Designing a nanobody against the 2Fe-2S ferredoxin-type domain of RamQ

Target, the 2Fe-2S ferredoxin-type domain of the corrinoid activation enzyme RamQ from Eubacterium limosum: MRVLFPLLEEEIDVSQESLVSDVCASIGLPLNLVCGGKGRCKKCLVNVKENGEMKEVLACQYSVSDGMEIYASREQ

Starting nanobody, numbered sequentially along the chain: EVQVVESGGGLVQPGGSLRLSCAASGFTYPASRIKYAWYRQAPGNQHERVAIIYTMDITSYRDSVKGRFTISRDNAKNTGYLQMNSLKSEDTAVYYCATSALGPGGRFSDEEYWGQGTQVTVSS

Computed backbone of the complex, before any changes:
Amino acid sequence: MRVLFPLLEEEIDVSQESLVSDVCASIGLPLNLVCGGKGRCKKCLVNVKENGEMKEVLACQYSVSDGMEIYASREQ
Amino acid sequence: EVQVVESGGGLVQPGGSLRLSCAASGFTYPASRIKYAWYRQAPGNQHERVAIIYTMDITSYRDSVKGRFTISRDNAKNTGYLQMNSLKSEDTAVYYCATSALGPGGRFSDEEYWGQGTQVTVSS
Repeated sequence: MRVLFPLLEEEIDVSQESLVSDVCASIGLPLNLVCGGKGRCKKCLVNVKENGEMKEVLACQYSVSDGMEIYASREQ
Repeated sequence: EVQVVESGGGLVQPGGSLRLSCAASGFTYPASRIKYAWYRQAPGNQHERVAIIYTMDITSYRDSVKGRFTISRDNAKNTGYLQMNSLKSEDTAVYYCATSALGPGGRFSDEEYWGQGTQVTVSS
């Protein structure tokens, strides 16, 4: 499964079904999950592009897909 | 003290294979928190990243090596590997392993540890 980080100019290979937040954590981009992944606080919002459509998702509740672009950066 | 040692380089004909090893020691973090990156530098060029394996075995490859090179790791041995298949003359370079640890703040340390390099020569 191919996942892209355009702001980092990085393309990674994710072998298992994973949450956006878990993938980000694995490559050293910790997202703030103060609500424990419940989604109520909206602090884990991230822009993704999936099937040509840009959308804002809760990283702690959204799974990566093949070819997904995640618009996260190290300076946040 | 962190030490990084590369091995496995050599002379090979085009189409051949080599496996590079990157032995890392002295980290104070669990082996699962270590990332391994392979860089290469040919004479007259700047160094370039070839492949990287992050935590949870998430990988990234330079386009020119995709499908030919495979990065992996063995946490029990604190060692990263680069399997290089279908080698071409343009893969000739000194290969360096760079390592860093995922810290308690969830970011990799700015402090990277590099080996001395291992020569790979692809020549007919």

All structures and outcomes here are computed predictions, and none is measured.

1. Predicted binding verdict for p.Ser60His in the binder: worsened. In CDR2, Ser60 hydrogen-bonds to the backbone of target Glu11 and rests against target Ile12. With histidine, the binder cannot be placed reliably, which suggests that a ring fits poorly where a small hydroxyl meets the target's backbone. The starting design remains the template, the best design so far, on which each candidate is built.

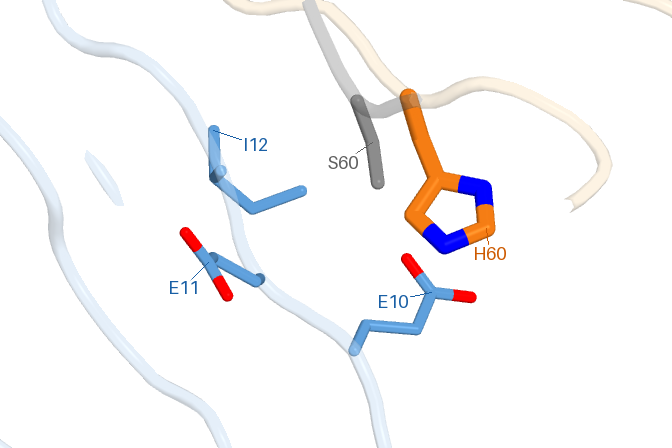
Binder change p.Ser60His beside target Glu10, Glu11 and Ile12, with the old side chain gray, the new one orange and target residues blue. Throughout, dashed lines are the polar contacts of just the one model drawn; a bond that most other predictions lack is treated as absent in the text.

2. Versus the template, the p.Leu102Pro candidate is predicted to be the weaker binder. Leu102, in CDR3, only grazes target Ala25 and Gly28, yet the proline candidate has no dependable placement. With so little contact to lose, the cause may lie within the loop, since proline restricts the backbone and removes an amide hydrogen. Leucine stays.

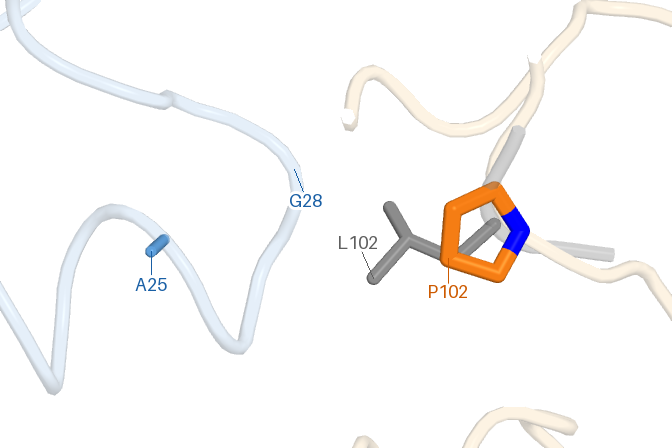
Binder change p.Leu102Pro near target Ala25 and Gly28.

3. Candidate p.Met56Ser/p.Phe108Trp, modelled against the target, is a large regression from the template. Met56 in CDR2 lies against target Ser26, and Phe108 in CDR3 against target Ile27 and Gly28. Shrinking the first and enlarging the second leaves the binder's position uncertain. This candidate alone cannot separate their effects, and neither change is kept.

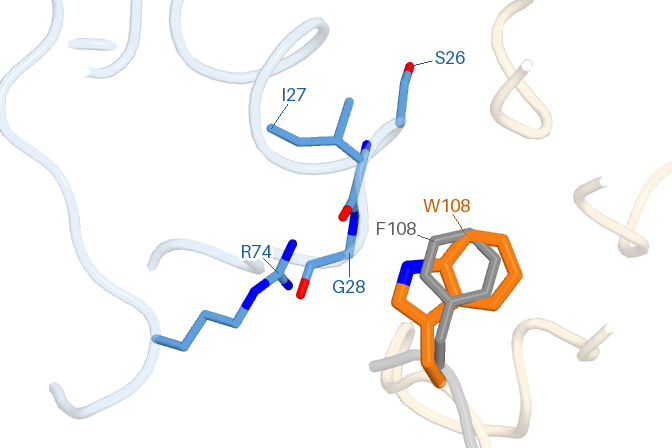
Binder change p.Phe108Trp, with the candidate overlaid on the template's pose, beside target Ser26, Ile27, Gly28 and Arg74.

4. The computed verdict on binding for p.Met56Ser alone: greatly worsened. Methionine's contact with target Ser26 gives way to an unresolved arrangement, perhaps because serine is too short to fill this site. The change is thus damaging by itself, while the effect of tryptophan at binder position 108 remains unknown. The template stands.

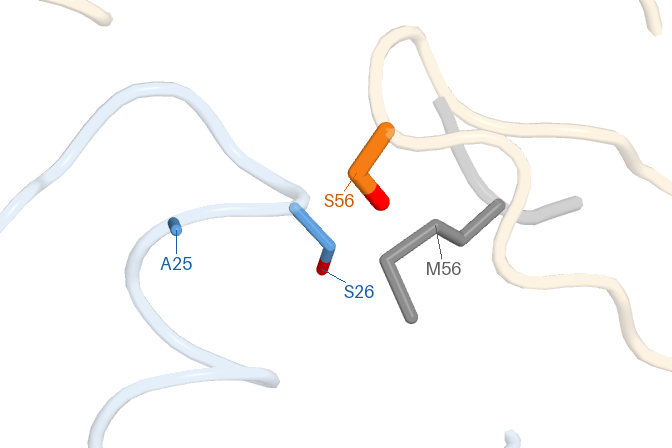
Binder change p.Met56Ser near target Ala25 and Ser26.

5. Compared with the template, p.Ser60Asp is expected to bind far more weakly. No clear arrangement replaces serine's contacts with target Glu11 and Ile12. Aspartate lacks serine's hydrogen-bond donor and brings negative charge toward target Glu10 and Glu11, which may explain why it fares even worse than histidine. Serine is retained.

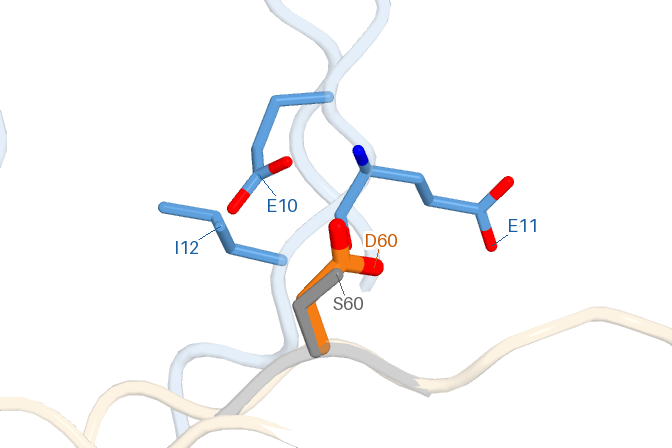
Binder change p.Ser60Asp, with the candidate overlaid on the template's pose, beside target Glu10, Glu11 and Ile12.

6. Candidate p.Ile58Val is a predicted improvement on the template. Isoleucine at this CDR2 position touches target Ile12 and Val23, whereas valine, one carbon smaller, keeps only Ile12. Losing a contact does not explain the gain, although a smaller hydrophobic side chain might let the loop settle more comfortably. This candidate becomes the template.

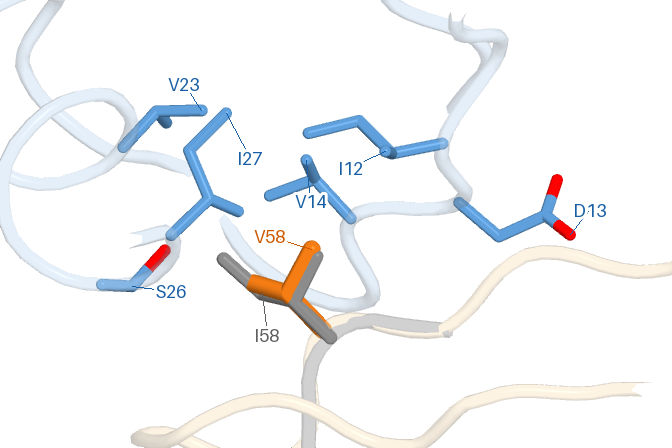
Binder change p.Ile58Val among target residues including Ile12, Val23, Ser26 and Ile27.

7. For p.Gly106Ile, the modelled binding verdict is: worsened. Gly106 in CDR3 brushes target Gly28, Leu29 and Pro30, and with isoleucine the docking becomes uncertain. There may be too little room for a branched side chain, or the loop may need backbone angles that glycine adopts more easily. The change is dropped.

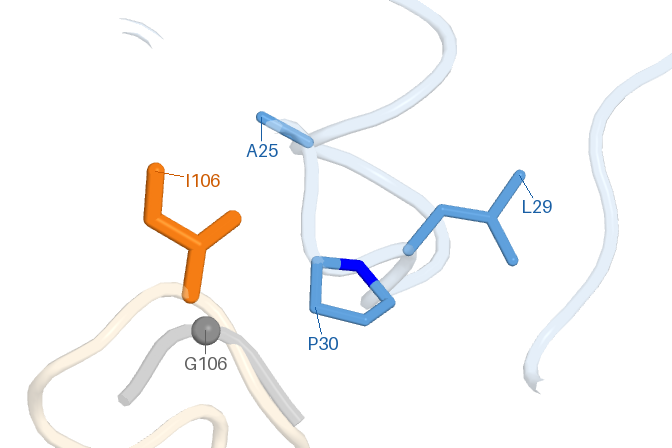
Binder change p.Gly106Ile near target Ala25, Leu29 and Pro30.

8. Versus the template, p.Tyr54Glu is predicted to be much the weaker binder. Tyr54 in CDR2 hydrogen-bonds to target Glu10 and leans on target Ile27, while the glutamate candidate yields no trustworthy complex. The likely costs are the loss of a ring against a hydrophobic residue and the arrival of an acid beside another acid. Tyrosine stays.

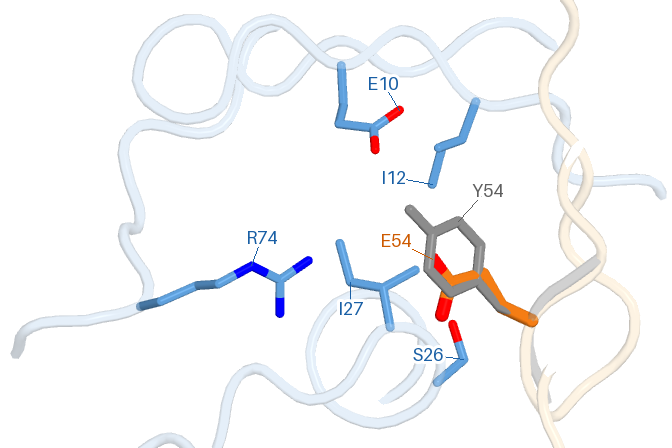
Binder change p.Tyr54Glu, with the candidate overlaid on the template's pose, near target residues including Glu10, Ile12 and Ile27.

9. Candidate p.Asp57Arg is computed to be a large step back from the template. Asp57 in CDR2 makes only glancing contact with target Asp13. Arginine might seem a natural partner for that acid, but it leaves the binder without a reliable placement. The contacts do not explain the loss, and the template is unchanged.

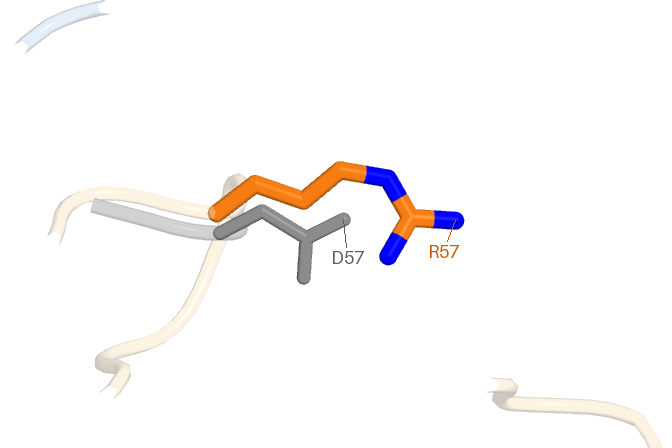
Binder change p.Asp57Arg, with no target residue close enough to be drawn.

10. Predicted binding verdict for p.Thr55Asn: much worsened. In the template, Thr55 of CDR2 hydrogen-bonds to the backbone of target Ser26 through both its own backbone and its side chain. With asparagine, the complex is poorly defined. Although also polar, asparagine is longer and lacks threonine's beta branch, so it may not support the same local geometry. Threonine is kept.

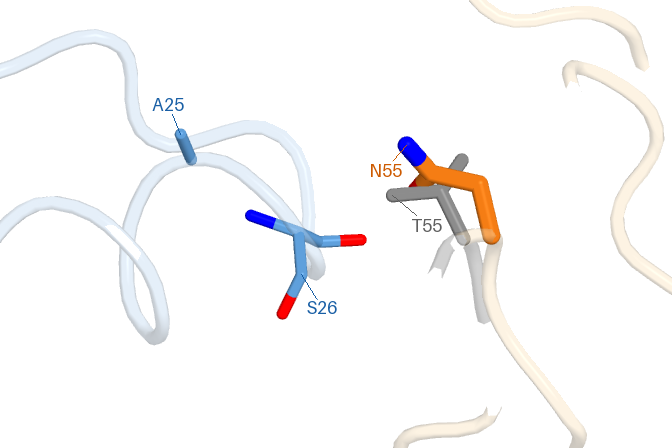
Binder change p.Thr55Asn beside target Ala25 and Ser26.

11. Set against the template, p.Tyr61His is expected to be the stronger binder. Tyr61 in CDR2 scarcely reaches target Asp13, and histidine makes no persistent contact with the target. Direct contacts therefore do not account for the gain. The change joins p.Ile58Val in the template.

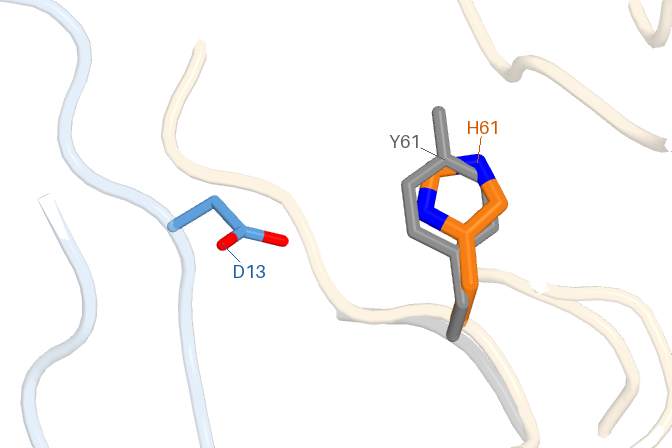
Binder change p.Tyr61His near target Asp13.

12. Candidate p.Phe108His, as modelled, falls far below the template. Phenylalanine covers target Ile27 and Gly28, whereas the histidine candidate cannot be positioned with confidence. Histidine is also aromatic, but it is smaller and more polar, and probably a poor match for this nonpolar patch. Phenylalanine stays.

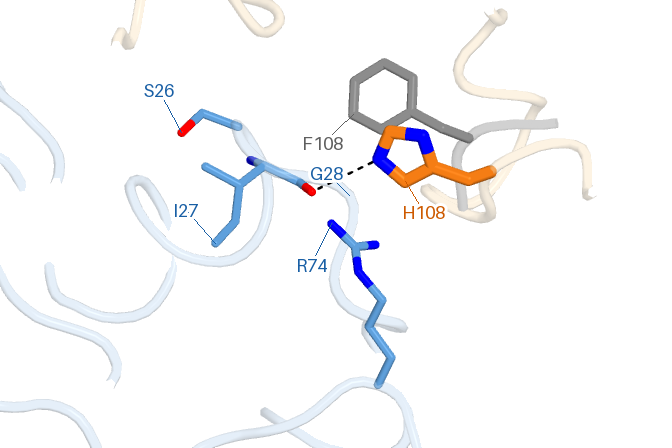
Binder change p.Phe108His beside target Ser26, Ile27, Gly28 and Arg74.

13. The computed binding verdict for p.Thr55Asn, now on the template carrying His61: again greatly worsened. Threonine's hydrogen bonds to the backbone of target Ser26 once more give way to an uncertain arrangement. The change at binder position 61 does not appear to make asparagine acceptable here, and the template stands.

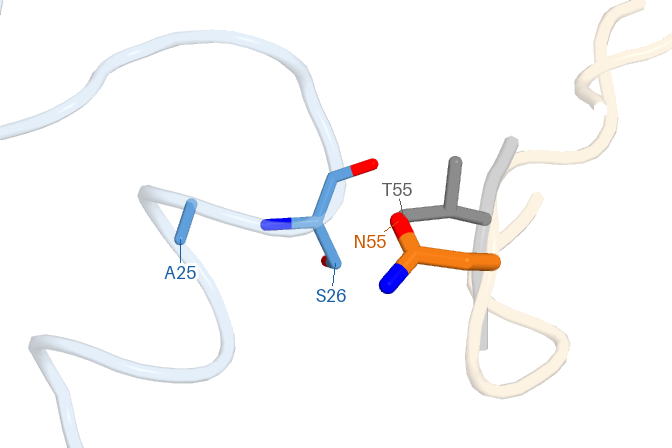
Binder change p.Thr55Asn near target Ala25 and Ser26.

14. Relative to the template, p.Arg107Gln is predicted to bind more weakly. Arg107 in CDR3 rests on target Pro30 and hydrogen-bonds to the backbone of target Arg74. Glutamine preserves the proline contact but loses the hydrogen bond, which suggests that arginine's longer reach is useful. The change is discarded.

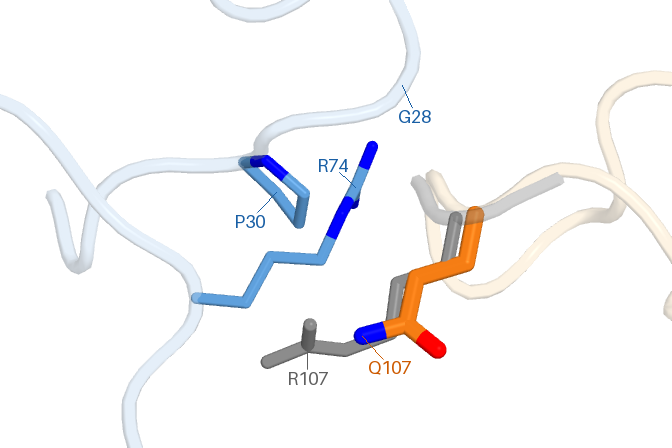
Binder change p.Arg107Gln beside target Gly28, Pro30 and Arg74.

15. Candidate p.Tyr36Phe/p.Met56Glu, modelled against the target, improves on the template. Position 36, in CDR1, has no lasting target contact with either ring. At position 56, methionine's packing against target Ser26 becomes a light touch of glutamate on target Ser15. The neighbouring contacts also shift. Binder Asp57 gains hydrogen bonds to target Ser15, including a backbone-to-backbone link, and binder Tyr54 gains contact with target Ser26 while losing its bond to target Glu10. Binder Thr55 loses its bonds to target Ser26. This rearrangement of CDR2 may underlie the gain, but neither change can be credited alone. Both enter the template.

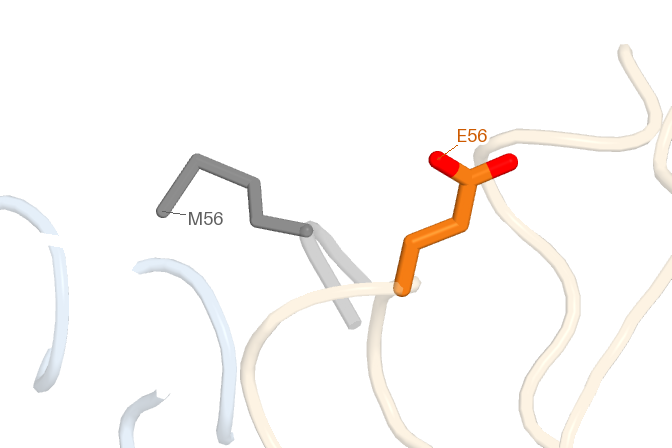
Binder change p.Met56Glu, with the old binder overlaid on the new pose and no target residue close enough to be drawn.

16. Predicted binding verdict for p.Asp57His: improved. Asp57 hydrogen-bonds to target Ser15, including through both backbones, and lies against target Gln16. Histidine preserves all of this and adds a hydrogen bond to Gln16, the likely source of the gain. Its ring can donate as well as accept hydrogen bonds, which suits these uncharged polar partners. The change is kept.

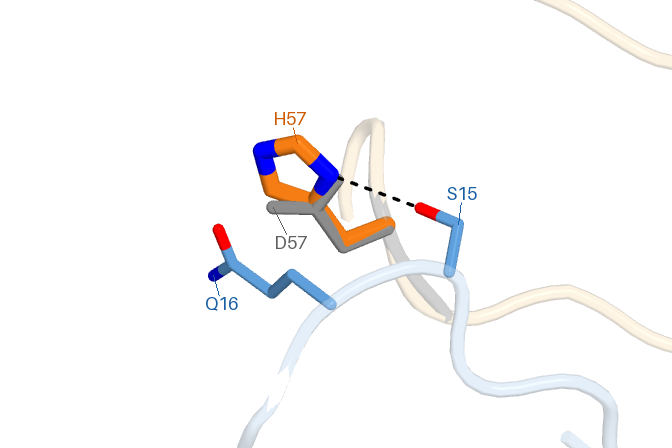
Binder change p.Asp57His beside target Ser15 and Gln16.

The best design overall is p.Tyr36Phe/p.Met56Glu/p.Asp57His/p.Ile58Val/p.Tyr61His. It is predicted to bind far better than the starting nanobody, with moderate confidence in the modelled interface.

Final sequence: EVQVVESGGGLVQPGGSLRLSCAASGFTYPASRIKFAWYRQAPGNQHERVAIIYTEHVTSHRDSVKGRFTISRDNAKNTGYLQMNSLKSEDTAVYYCATSALGPGGRFSDEEYWGQGTQVTVSS

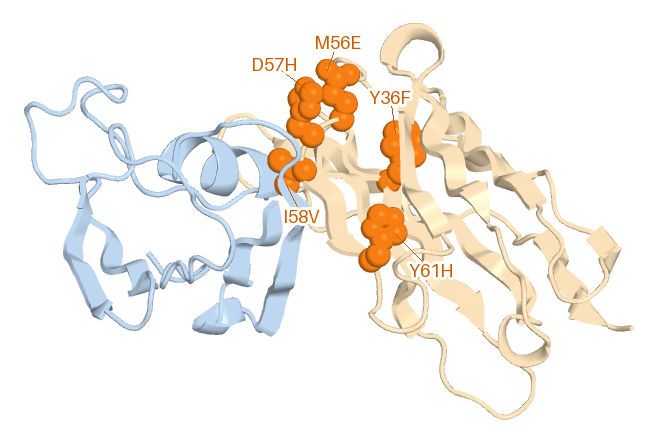
The whole final complex, with the target pale blue, the binder pale orange and the side chains that differ from the start as orange spheres.

The predictions favor a binder whose CDR2 follows the target from Glu11 to Gln16. This calls for a small hydroxyl at Ser60 to meet the backbone of target Glu11, backbone pairing between Thr59 and target Asp13, and histidine at position 57 to bond with target Ser15 and Gln16. In the binder's framework, Arg49 and Lys66 form salt bridges with target Glu10 and Glu11 respectively, although no candidate tests them or Thr59.

Along target Ser26 to Pro30, the models favor aromatic packing from binder Tyr54 and Phe108, a compact valine at position 58, which ends up against target Ser26, and a long arginine at 107 over target Pro30. Binder His61 and the pair Phe36 and Glu56 are also favored, despite making little or no direct contact.

In the binder, the predictions argue against acids at 54 and 60, near the target's glutamates, and against added bulk at 60 and 106. They also disfavor asparagine at 55, serine at 56, arginine at 57, proline at 102 and the more polar ring of histidine at 108.